Mutating a minibinder against a viral sulfhydryl oxidase

The target is the FAD-linked sulfhydryl oxidase of African swine fever virus.

Target sequence: MLHWGPKFWRALHLYAIFFSDAPNWKEKYEAIQWILNFIESLPCTMCRHHAFSYLTKNPLTLNNSEDFQYWTFAFHNNVNKRLNKKIISWSEYKNIYEQSILKTIEYGKTDFIGAWSSL

Starting binder sequence: MSEHIIEMAKDPNVSRATLALILFVTNMLNSPEGRSKKKRKLIKKIIKTLRKLYKKADKDPKKTQKQLDKAVEKFLKEYEKIEEEEAGNGDDN

In silico complex, binder last:
Amino acid sequence: MLHWGPKFWRALHLYAIFFSDAPNWKEKYEAIQWILNFIESLPCTMCRHHAFSYLTKNPLTLNNSEDFQYWTFAFHNNVNKRLNKKIISWSEYKNIYEQSILKTIEYGKTDFIGAWSSL
Amino acid sequence: MSEHIIEMAKDPNVSRATLALILFVTNMLNSPEGRSKKKRKLIKKIIKTLRKLYKKADKDPKKTQKQLDKAVEKFLKEYEKIEEEEAGNGDDN
């Protein structure tokens, strides 16, 4: 879990960060399929079961990128709480993830993976 | 969202496409975009169809899965048509 966890979290948060601020129905449908594929890709059976259970009890919020980011943030905290790992505030999430992405976009794509690995 | 999705997801006769549609219509019902009368009417129709077909899944799983897949495809085509119509006039809706 430790060595693959950060990569899966980075992928999830990055997807929500690049999600449209004004999504059409196709973008929302694709996000739903992407999340289902993400859950299926988790390497642990209990992880997949937990993630799917969370998704059915906590509907995706896809009105814009920030709504989707909040969903991924809440999901990450939920998993960390169950694993007795650090949880963060929404303010901390916004400072770490959104600002890192904005800086990467401004300065070009060569630093993209480096900035996003901090997720 | 409810235990219906969990029950359908555990059923080997329910496809990924059907599950994705259920999640999509639930999202649309809880969003401002889903306020369109045409979209809400179509969504209500597909929910009734999915529930009816899900209840029949035990009798003929392969036939029911084909019917579910067709229902999903039809819904998506009709939904796209409504989107195109409303995008032409629907910026304020």

Nothing here was measured: all structures and effects on binding are computed predictions.

The first variant, L76F, is predicted to leave binding about the same. Leucine and phenylalanine both rest against target W25 and Y29 from the binder's fourth helix, so the ring seems to add little. The starting design remains the parent sequence.

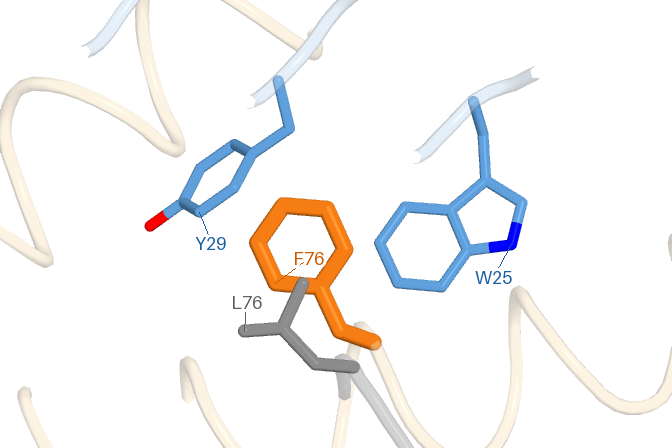
L76F beside target W25 and Y29, with the old side chain in gray, the new one in orange and target residues in blue. The close-ups each come from a single predicted structure, whose polar contacts are dashed; the text follows the consensus of the predictions, so the two can differ.

N93D makes no real difference to predicted binding. Neither side chain keeps a contact with the target from the binder's last position, and the mutation is dropped.

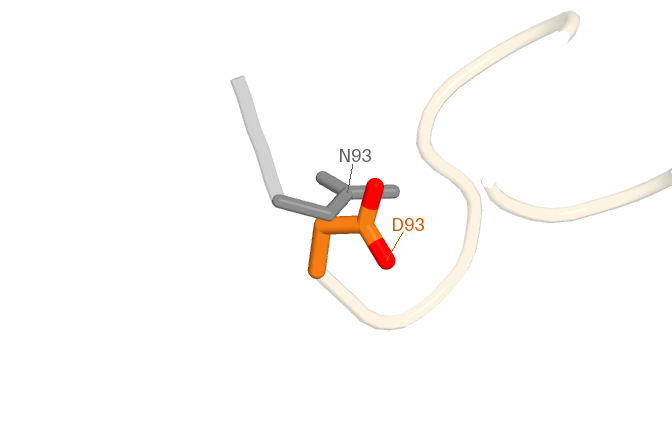
N93D, with no target residue close enough to draw.

M1P/L23Q/D92T is predicted to weaken binding greatly. In the parent sequence, L23 on the second helix sits against target I32, L36 and L55, while binder positions 1 and 92 have no lasting contacts. The variant cannot be placed reliably on the target, so contacts cannot show which mutation is responsible. It is discarded.

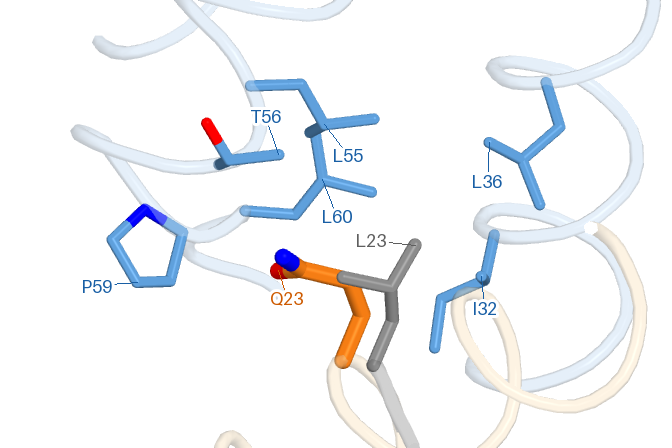
L23Q with target I32, L36, L55, T56, P59 and L60.

L23Q/S31D/D69N is predicted to strengthen binding, and it becomes the parent sequence. The binder shifts, and its Q23 lies against target I32, L55 and P59 while hydrogen bonding to the backbone of L55 and L60. Glutamine plausibly suits this spot because its carbons can meet nonpolar side chains while its amide reaches exposed backbone. Binder S31 only grazed target K28 and N63, whereas D31 leans on W25. Binder N69 gains a hydrogen bond to target Y29. No single mutation can take the credit, and L23Q evidently fares very differently in different company.

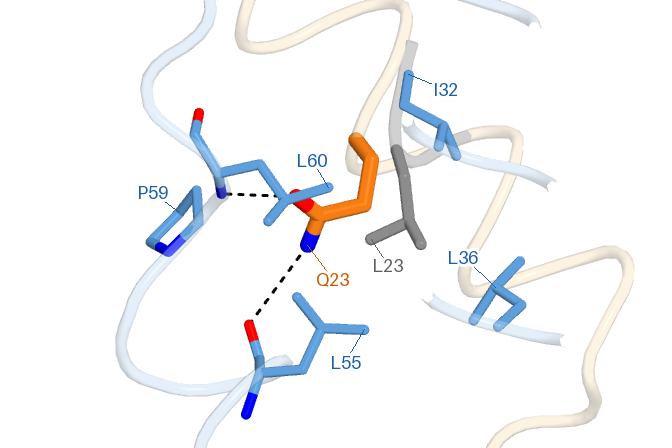
L23Q with target I32, L36, L55, P59 and L60.

With Q23L/Y54K/N69D, binding is predicted to weaken, so the parent sequence stays. Leucine restores contact with target L36, but its side chain cannot hydrogen bond to the backbone, and binder D69 loses the bond to target Y29. Binder position 54 has no stable contact either way. The pose also moves, breaking the salt bridge between binder R16 and target E40. These lost polar contacts may together explain the decline.

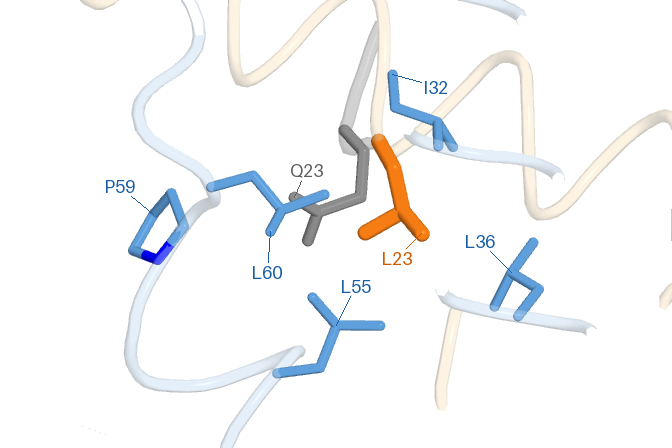
Q23L with target I32, L36, L55, P59 and L60.

M28V/P32T/N69V is predicted to strengthen binding greatly and is carried forward. On the binder's second helix, V28 touches target K28 as well as the W25 that methionine reached. The other mutations remove contacts: binder position 32 leaves target N63, and position 69 gives up its hydrogen bond to target Y29. The binder settles differently, bringing its M1 and H4 onto target W25 and its M8 onto Y29. Recruiting the first helix may account for the gain, though which mutation causes it is unresolved.

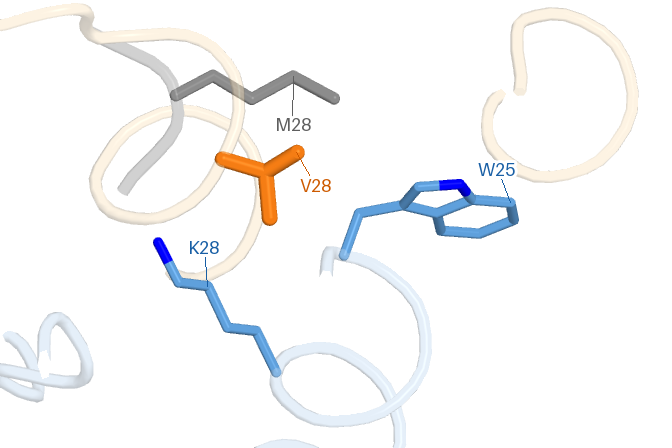
M28V with target W25 and K28.

Q23W is predicted to weaken binding sharply and is not kept. Tryptophan spreads across target I32, I35, L36, L55, P59 and L60, but forfeits glutamine's hydrogen bonds to the backbone of L55 and L60. Since this mutation comes alone, it suggests that extra nonpolar contact here cannot make up for the lost bonds, the added bulk or both.

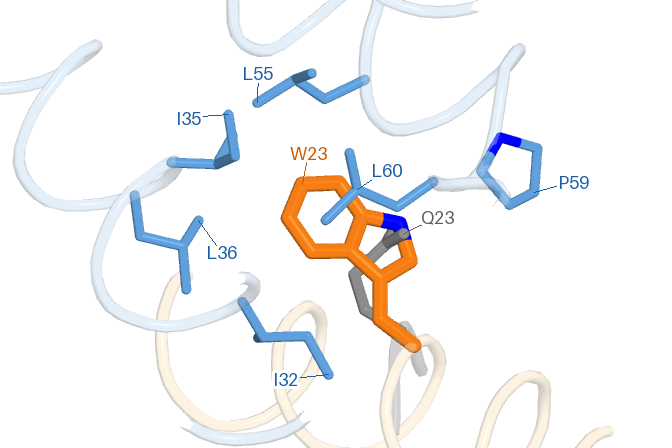
Q23W with target I32, I35, L36, L55, P59 and L60.

V28M is predicted to strengthen binding, giving a new parent sequence. The restored methionine keeps target W25 and lets go of K28, while binder H4 extends to target K26 and Y29, and binder L19 reaches target T56. A flexible methionine may fit the tryptophan ring, and its own helix, better than branched valine does. The earlier gain from M28V/P32T/N69V therefore probably came from one or both of the other mutations.

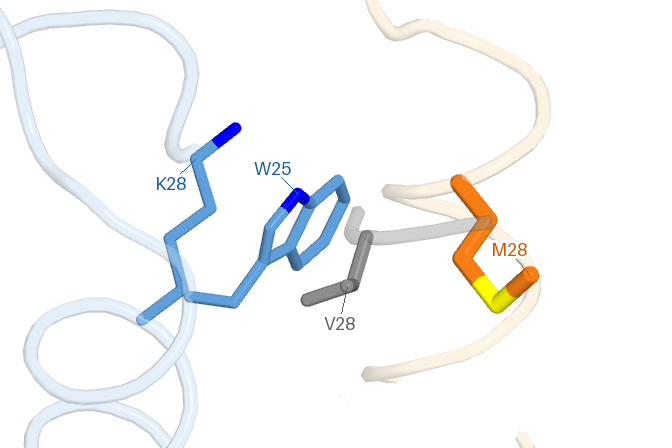
V28M with target W25 and K28.

Predicted binding holds steady with T32M. Neither threonine nor methionine at this binder loop position engages the target consistently, and threonine stays.

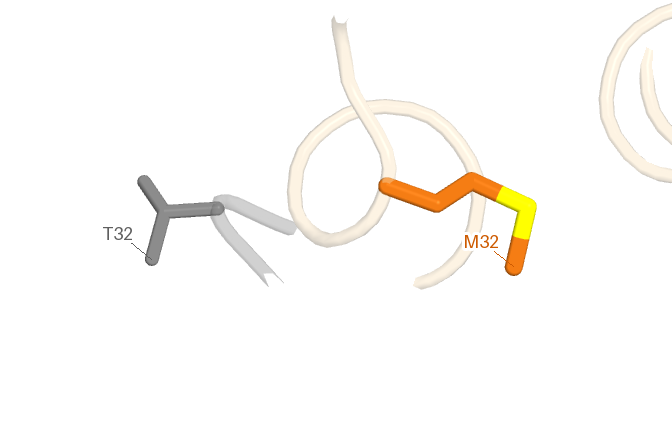
T32M, with the old binder laid onto the new pose and no target residue near enough to draw.

M1P/Q23L/T32P is predicted to weaken binding and is set aside. Binder P1 still meets target W25, and binder P32 just brushes target N63. Binder L23 retains the contacts with target I32, L55 and P59 but lacks the backbone hydrogen bonds. That loss is a plausible contributor, although binder H4 and N27 also come away from target W25, and the prolines may share the blame.

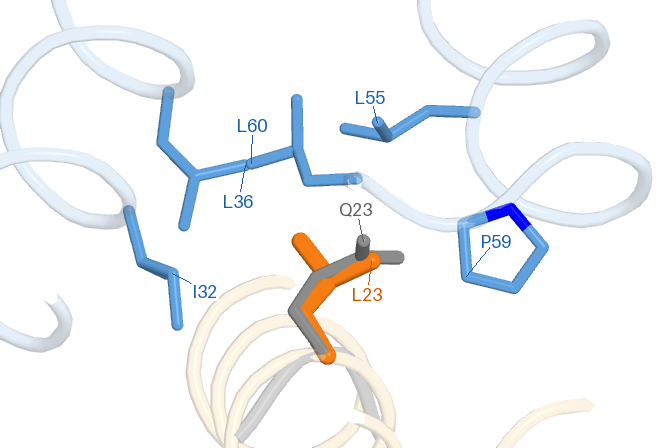
Q23L with target I32, L36, L55, P59 and L60.

F24L is predicted to weaken binding severely, so phenylalanine is retained. From the binder's second helix, F24 nestles among target W25, Y29 and I32, whereas with leucine no trustworthy bound arrangement emerges. This largely aromatic patch probably needs the reach and flat face of a ring, which a smaller, branched side chain cannot supply.

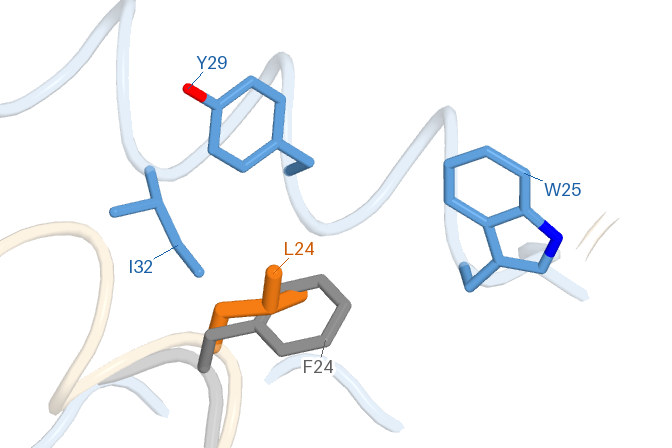
F24L with target W25, Y29 and I32.

For M8Y/Q23W/M28W, binding is predicted to weaken greatly, and the parent sequence stands. Large rings replace binder M8 against target Y29, binder Q23 against the target backbone and binder M28 against target W25. The resulting pose is too uncertain to read contacts from. Q23W was very damaging alone and could be enough to explain the result.

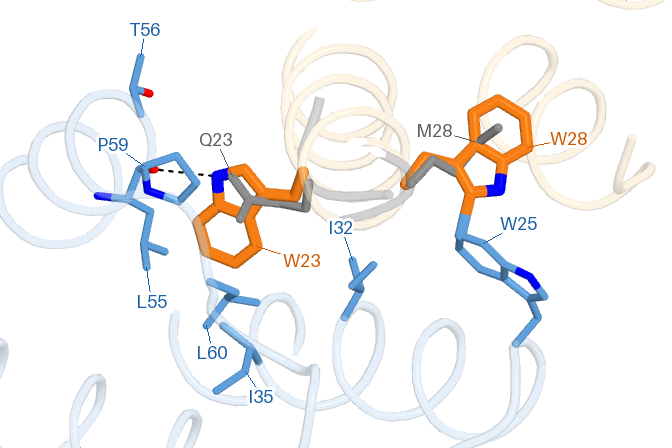
Q23W and M28W with target W25, I32, I35, L55, T56, P59 and L60.

D31S leaves predicted binding essentially unchanged and is not adopted. Serine touches target W25 from the binder loop just as aspartate does, which suggests that the negative charge is dispensable in this parent sequence.

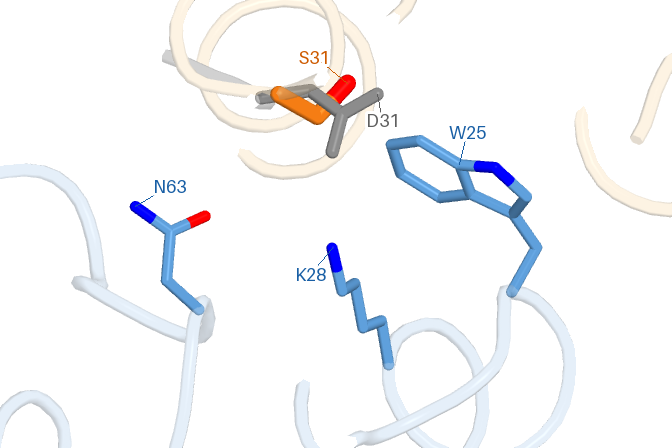
D31S with target W25, K28 and N63.

F24M/M28W/T32Y is predicted to weaken binding and is dropped. Binder M24 still reaches target W25, Y29 and I32, and binder W28 stays on target W25. Binder Y32 adds packing and a hydrogen bond to that same tryptophan, and binder D31 gains a salt bridge to target K28. Against this, binder H4 loses target W25 and K26. Removing the ring at binder position 24 may outweigh the additions, in keeping with F24L, but this variant does not isolate it.

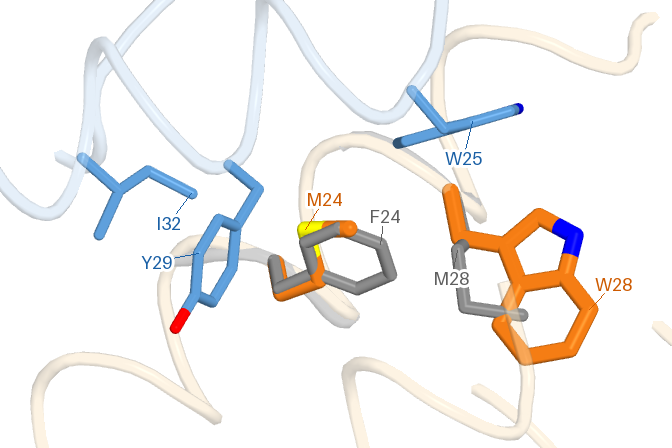
F24M and M28W with target W25, Y29 and I32.

H4Q is predicted to have little effect on binding, and histidine remains. On the binder's first helix, glutamine holds on to target K26 and Y29 but not W25, while binder E7 picks up packing against target Y29. The histidine ring thus appears replaceable.

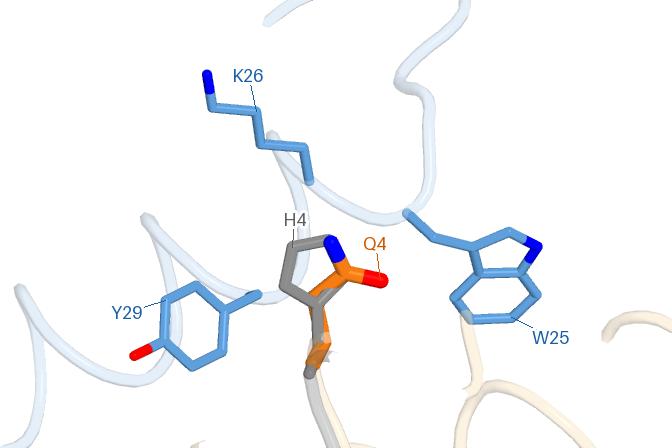
H4Q with target W25, K26 and Y29.

With H4F/Q23L/D31S, predicted binding stays about level, and the parent sequence is kept. Binder F4 covers target W25, K26 and Y29 as histidine did, and binder S31 remains on target W25. Binder L23 sits against target I32, L55 and P59 without the backbone hydrogen bonds. Phenylalanine might offset that loss by suiting its aromatic neighbors, or the bonds may matter less than other variants imply. The contacts do not settle it.

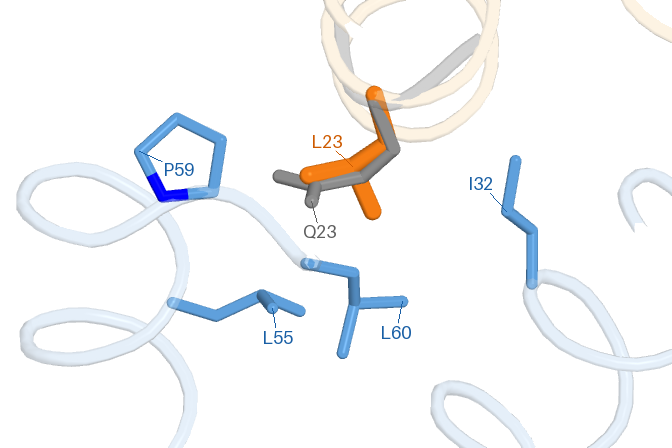
Q23L with target I32, L55, P59 and L60.

The best design overall is the parent sequence produced by V28M. It differs from the start by L23Q/S31D/P32T/D69V and is predicted to bind far more strongly, with a confidently modelled interface.

Final binder sequence: MSEHIIEMAKDPNVSRATLALIQFVTNMLNDTEGRSKKKRKLIKKIIKTLRKLYKKADKDPKKTQKQLVKAVEKFLKEYEKIEEEEAGNGDDN

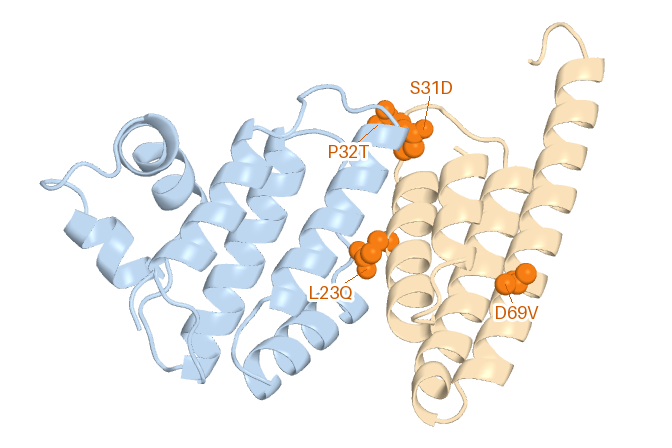
The whole final complex, with the target in pale blue, the binder in pale orange and side chains that differ from the start as orange spheres.

The predictions favor a binder whose second helix carries the interface. They prefer phenylalanine at position 24 against target W25, Y29 and I32, and methionine over valine at 28 against target W25. At binder position 23 they lean toward glutamine, which combines nonpolar contact with hydrogen bonds to the backbone of target L55 and L60, although leucine is tolerated in one combination. On the same helix, R16 pairs with target E40, L19 lies against target L36, F52, L55 and T56, and N27 bonds to the backbone of target L60 and L62, though none of these was mutated.

The binder's first helix adds cover around target W25 and Y29, with histidine or glutamine serving at position 4. Threonine at binder position 32 and valine at 69 are favored as a pair despite making no lasting contact, perhaps through their effect on the pose. The changes to avoid are tryptophan at 23 and aliphatic replacements for the ring at 24. For this target, simply touching more residues is a poor guide to stronger predicted binding.